User: The target is a pyridoxamine 5'-phosphate oxidase family protein from Thermoleophilia: MSDEQPDSGPLPEWRLRSPGLLIVAGPHAIPISTAVRAGDRRLVLGLSRRRETLARLREDPRAAFALLAAGVAFTAYGQAAVLCEKLEDTPNLAAVELRVERLQDHLADGRTEMLDPARWRWLSDEARQVDKKVIAEIEALAQA

The starting design is a 63-residue minibinder: MREPTTRERDAMFELLEPYVQAGDLEAVERVASERAAREGYSPAWLASFGVTISRLVRAARRQ

In silico complex, binder last:
């Protein structure tokens, strides 16, 4: 029940494609690079339909998203829901919305900062093109 | 007033990058405010974006 930082306010802004962790009941955590900020208390991400993570979310919607990137360090807690069971142009993915109930901003106390913690790339042009389609579909859902 | 799209948000990071790298908070604030005013981005969004961008400016100054 103890909560050292109960709620730091709205989701920070982060650079697109910054990798974070989706954390669901278990604990079960997976890396996600498709998270798009959809408002102060809302984000949308793409999730492989093959992953156990999706089944876990359907059984228990409590979830968190944690992101450590340039200028950003937070954990957002809330309820996850499937917005779209199968993306149109990337049908192996579902879209999941996290409605944020509580945000812990790990930089709020001013004691640490995030410089440039992770760099990554797709290893093929084909994968890079799929990623563009995924992000575009997630963006459209985030705006709805 | 409106929220910027995800691509517009990413474009804002790119627009500000040279000023962030220079550690020039005044230029960052001016350029961001001018773009937001021109595009009609909501003040609430700009404030939230400002938290992240000011952290990046301070980090650049400490290099």
């Amino acid at each position: 029940m103890s909560d050292e930082q109960p709620d730091s306010g709205p989701l920070p802004e982060w650079r697109l494609r910054s990798p974070g962790l989706l954390i669901v009941a278990g604990p079960h955590a997976i890396p996600i690079s498709t998270a798009v900020r959809a408002g102060d208390r809302r984000l949308v991400l793409g999730l492989s339909r093959r992953r156990e993570t999706l089944a876990r979310l359907r059984e228990d919607p409590r979830a968190a998203f944690a992101l450590l990137a340039a200028g950003v360090a937070f954990t957002a807690y809330g309820q996850a829901a499937v917005l779209c069971e199968k993306l149109e142009d990337t049908p192996n993915l579902a879209a999941v919305e996290l409605r944020v109930e509580r945000l812990q901003d790990h930089l709020a106390d001013g004691r640490t900062e995030m410089l440039d913690p992770a760099r990554w790339r797709w290893l093929s042009d084909e994968a890079r093109q799929v990623d563009k389609k995924v992000i575009a579909e997630i963006e459209a859902l985030a705006q709805a | 007033m409106r929220e910027p799209t995800t691509r517009e948000r990413d474009a804002m990071f790119e627009l500000l990058e040279p000023y962030v790298q220079a550690g020039d908070l005044e230029a960052v604030e001016r350029v961001a405010s001018e773009r937001a005013a021109r595009e009609g981005y909501s003040p609430a969004w700009l404030a939230s974006f400002g938290v992240t961008i000011s952290r990046l400016v301070r980090a650049a100054r400490r290099q």

How does it sit on the target?

Expert: It binds through helices 1 and 3 in the model. All structures and binding changes here are computed predictions, not measurements.

On helix 1, T6, R9, D10 and F13 lie along the target's loop from E13 to L16. On helix 3, W45, S48, F49 and T52 gather around target L11 and E13, while R55, L56 and R62 reach target D105, A70 and E113, respectively.

User: What does the mutation Q63->S do?

Expert: Q63 ends the binder and has no steady target contact. Predicted binding is about the same, so the parent sequence, meaning the best design so far, stays. Serine finds no partner either, and binder D10 stops packing against target L16 at no evident cost.

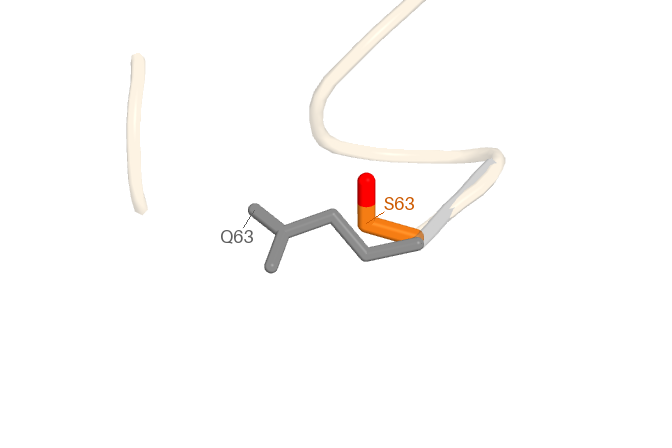
Q63->S, with the old side chain gray and the new one orange; target residues, otherwise blue, are too distant to appear. In every panel, a dashed line is a polar contact in that particular model; some don't hold up in repeat predictions, and the text doesn't count them.

User: And F13->V, in helix 1?

Expert: F13 rests against target W14 and R15. The variant scores far below the parent and cannot be placed reliably. Valine is probably too short to cover the surface the ring occupies.

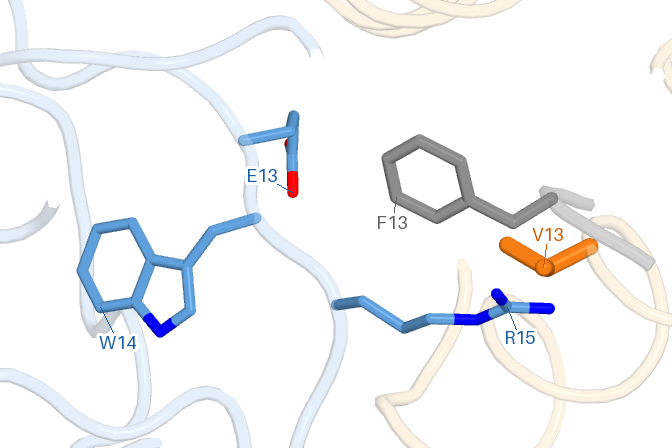
F13->V beside target E13, W14 and R15.

User: What about reversing a charge with R62->E?

Expert: R62, at the end of helix 3, lies against target E113 and forms a salt bridge with it. Predicted binding is weaker, and the pose becomes uncertain. Glutamate likely turns an attraction into a repulsion.

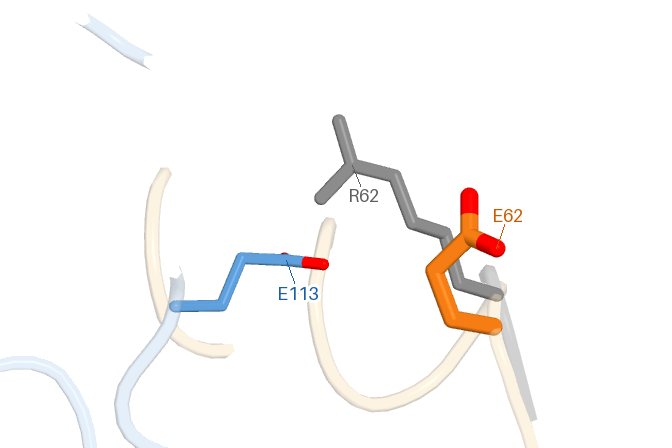
R62->E near target E113.

User: How does T52->R fare?

Expert: T52, midway along helix 3, hydrogen-bonds to the backbone of target E13 and touches target V72. The mutation is predicted to destabilize the complex greatly, leaving no dependable pose. Arginine may be too long for this spot.

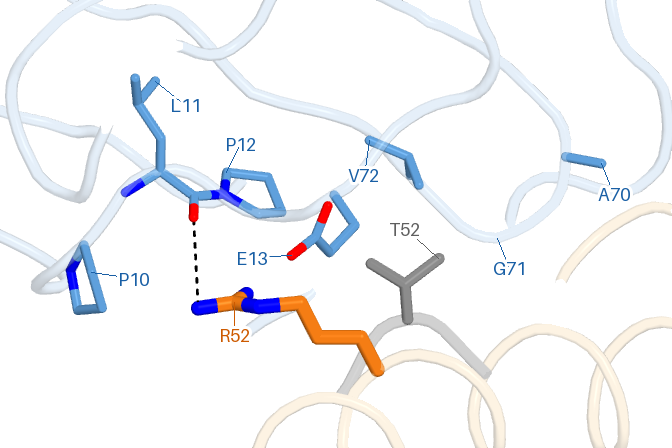
T52->R among target P10 to E13 and A70 to V72.

User: And T52->H?

Expert: This also removes the hydroxyl that bonds to the target's backbone. It comes out far behind in the prediction, with no clear placement. Histidine can form hydrogen bonds, but its ring probably cannot match threonine's geometry.

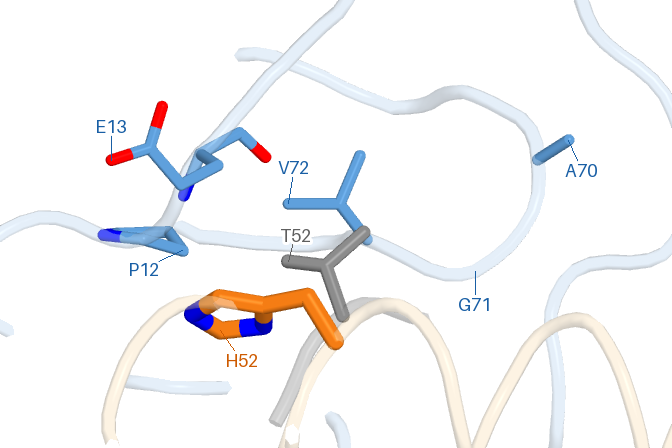
T52->H with target P12, E13 and A70 to V72.

User: What about the more flexible T52->K?

Expert: The same contacts with target E13 and V72 are at stake. Predicted binding is much weaker, again without a trustworthy pose. All three replacements are larger than threonine, which suggests a tight space suited to a small hydrogen-bonding residue.

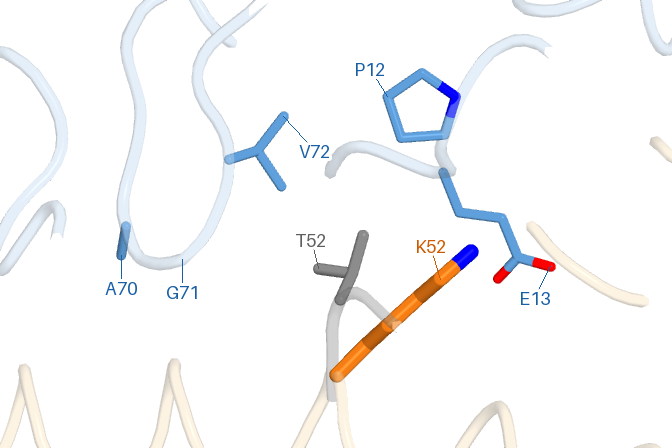
T52->K with target P12, E13 and A70 to V72.

User: Back on helix 1, what does D10->M do?

Expert: D10 touches target L16 and hydrogen-bonds to its backbone. The variant scores far above the parent and becomes the new parent sequence. M10 gives up the hydrogen bond but lies against both R15 and L16 of the target. Its nonpolar chain probably suits the leucine and the arginine's carbon stem better than a charged group does.

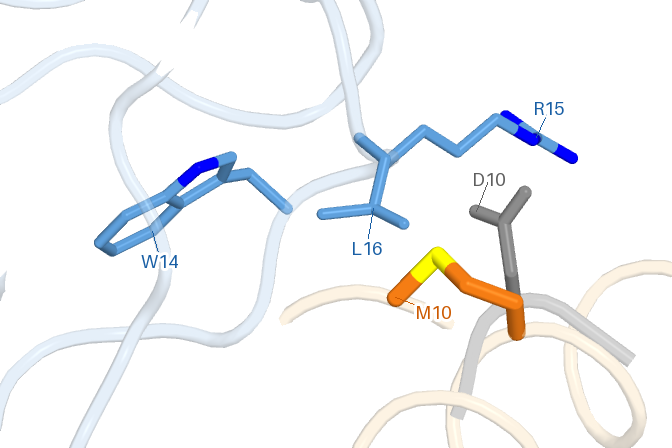
D10->M beside target W14, R15 and L16.

User: With M10 in place, how does R55->V do?

Expert: R55, on helix 3, forms a salt bridge with target D105 and leans on target L107. This step falls far behind in the prediction, and no reliable pose emerges. Valine presumably lacks both the charge and the reach for those contacts.

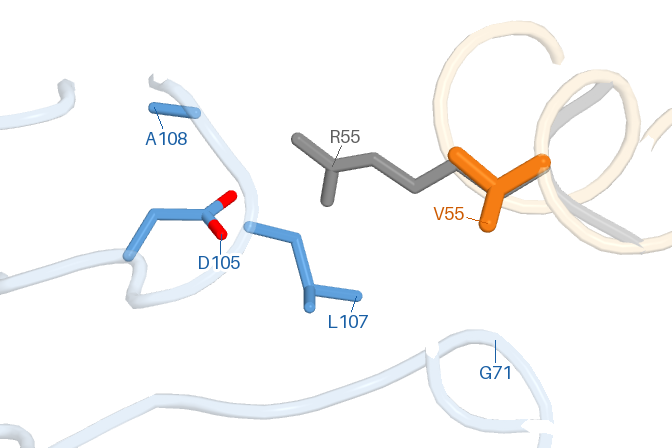
R55->V laid onto the earlier design's pose, with target G71, D105, L107 and A108.

User: What happens with E14->D?

Expert: E14, on helix 1, has no lasting contact with the target. Predicted binding is stronger, so D14 is carried forward. It forms a salt bridge with target R15, perhaps because the shorter chain positions its charge better. The backbone of binder F13 also gains a hydrogen bond to that arginine, and binder R9 settles against target E13.

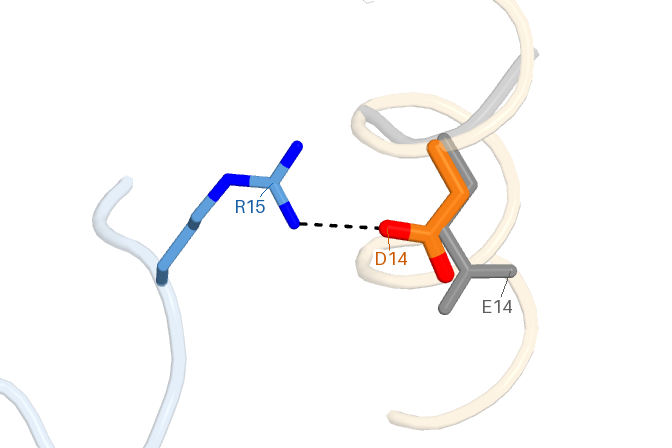
E14->D near target R15.

User: And Q63->W, at the tail?

Expert: In the current parent, Q63 only grazes target L115. The variant scores below the parent. Tryptophan does pack against that leucine, but binder R9 loses its packing with target E13, which may offset any benefit.

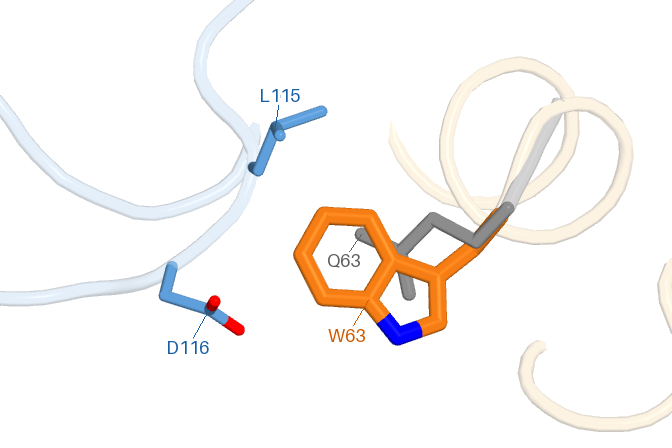
Q63->W with target L115 and D116.

User: What about R62->K, which keeps the charge?

Expert: R62 still pairs with target E113. Lysine is predicted to destabilize the complex. It retains both the packing and the salt bridge, so the contacts do not explain the drop.

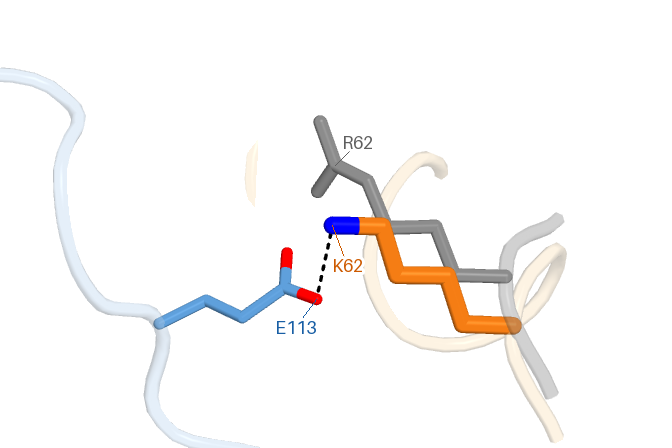
R62->K beside target E113.

User: How does F13->W compare?

Expert: F13 now lies against target E13, W14 and R15, with its backbone bonded to that arginine. Predicted binding is much weaker. W13 keeps only the packing with target W14 and R15, while binder R9 and M10 lose packing with target E13 and R15, respectively. Binder T6 gains a hydrogen bond to target E139, and binder T52 touches target G71, but the larger ring seems to unsettle the fit of helix 1.

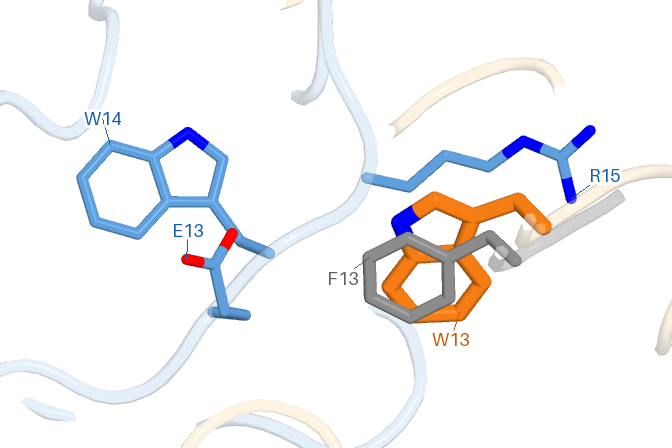
F13->W with target E13, W14 and R15.

User: And R58->K?

Expert: R58, on helix 3, just brushes target E113. The prediction is essentially level, and the parent stays. Lysine makes the same faint contact, so the swap probably alters little at the interface.

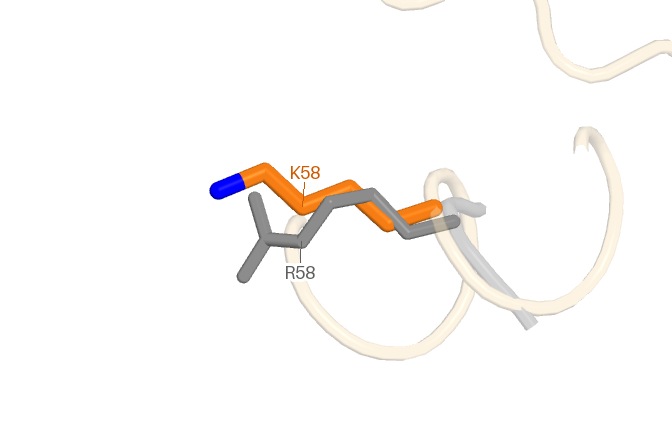
R58->K, with no target residue near enough to draw.

User: What does S48->N do?

Expert: In this parent, S48 on helix 3 only skims target P10, L11 and R37. Asparagine comes out ahead in the prediction and joins the parent sequence. It hydrogen-bonds to the backbone of target L11, as serine does in the starting design. The longer side chain likely spans that gap more easily.

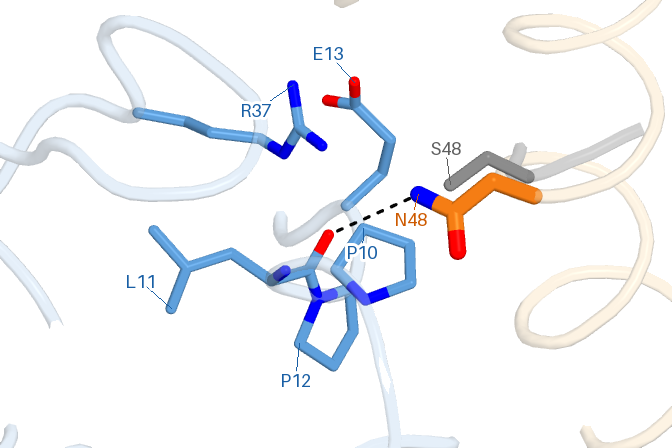
S48->N among target P10 to E13 and R37.

User: How does Q63->W do alongside N48?

Expert: Q63 again has only a glancing contact with target L115. Predicted binding is weaker. This time tryptophan has no steady partner, and the contacts offer no clear reason for the loss.

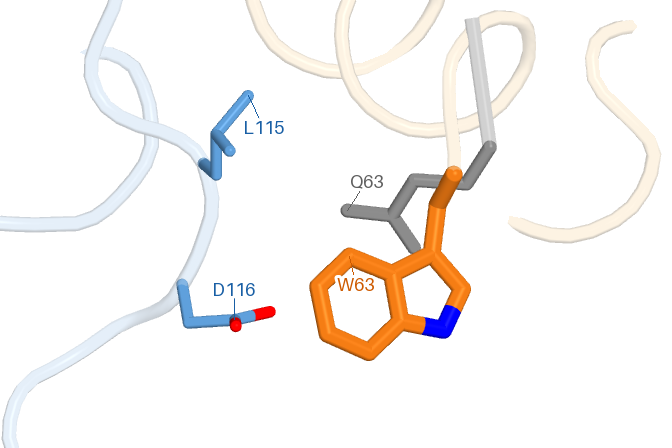
Q63->W near target L115 and D116.

User: What about F13->Y?

Expert: This adds a hydroxyl to the ring covering target E13, W14 and R15. It scores far below the parent. Tyrosine still meets target W14 and R15, but trades packing against target E13 for a hydrogen bond to its backbone. Accommodating the hydroxyl may cost more than that bond returns.

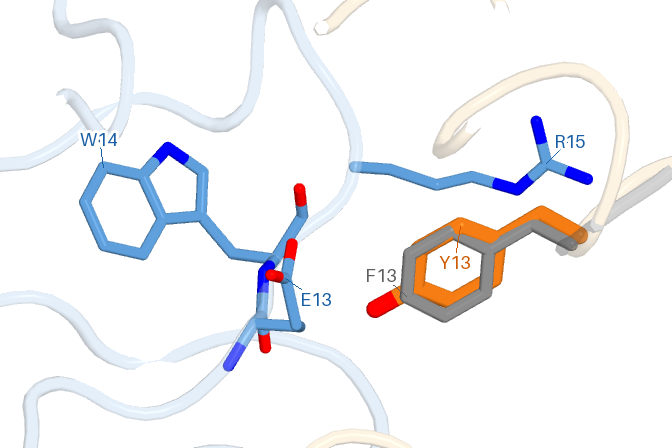
F13->Y beside target E13, W14 and R15.

User: And S54->Q?

Expert: S54 sits on helix 3 without a regular target partner. Predicted binding hardly moves, so serine stays. Glutamine makes no steady contact either, suggesting that this position lies outside the interface.

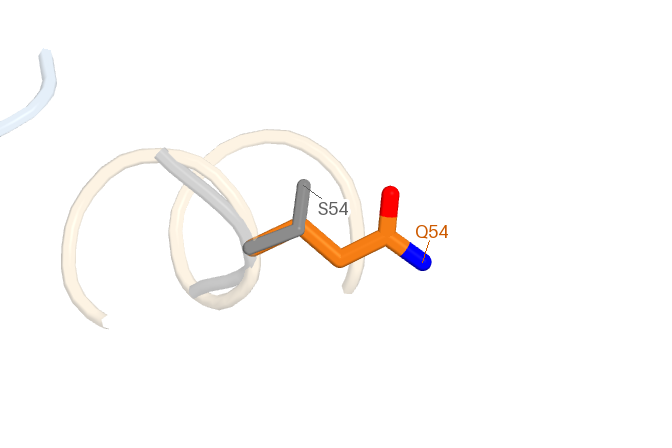
S54->Q, with no target residue close enough to show.

User: How does W45->R fare?

Expert: W45, on helix 3, presses against target E13 and hydrogen-bonds to it. The mutation is predicted to destabilize the complex severely. Instead of pairing with that glutamate, the arginine sits near target R37, and binder N48 loses its bond to target L11. Charge repulsion and loss of the ring probably both contribute.

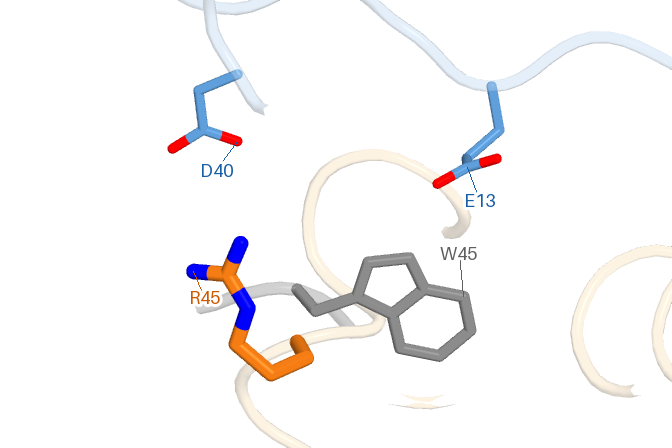
W45->R with target E13 and D40.

User: Which design ranks highest overall?

Expert: The one carrying D10->M/E14->D/S48->N, which scores far above the start and has a confidently predicted interface: MREPTTRERMAMFDLLEPYVQAGDLEAVERVASERAAREGYSPAWLANFGVTISRLVRAARRQ

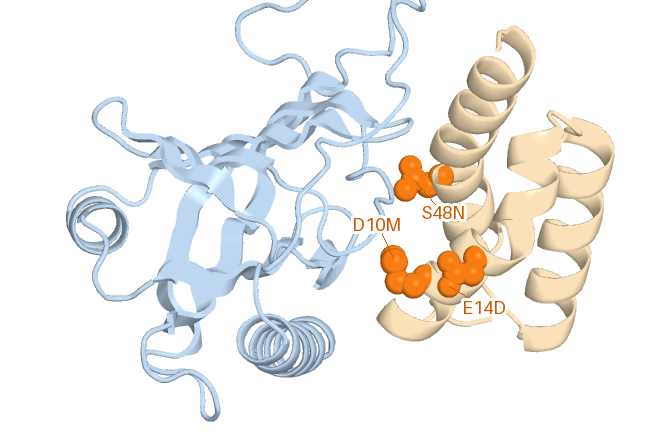
The final complex, with the target pale blue, the binder pale orange and side chains that differ from the start as orange spheres.

User: What does this target want from a binder?

Expert: The predictions favor a close fit around the target's loop from L11 to L16. On binder helix 1, that means nonpolar methionine at 10, phenylalanine at 13 and a short acid at 14, which joins binder E17 in pairing with target R15. On helix 3, they favor tryptophan at 45 against target E13, with asparagine at 48 and threonine at 52 bonding to the loop's backbone.

Farther along, arginines at 55 and 62 are preferred opposite target D105 and E113. Binder T6, R9, F49 and L56 also make contacts, though no step tests them.

The predictions argue against shrinking, enlarging or adding a hydroxyl to the side chain at 13, and against long or bulky residues at 52. They also disfavor arginine at 45, valine at 55, glutamate or even lysine at 62, and tryptophan at 63.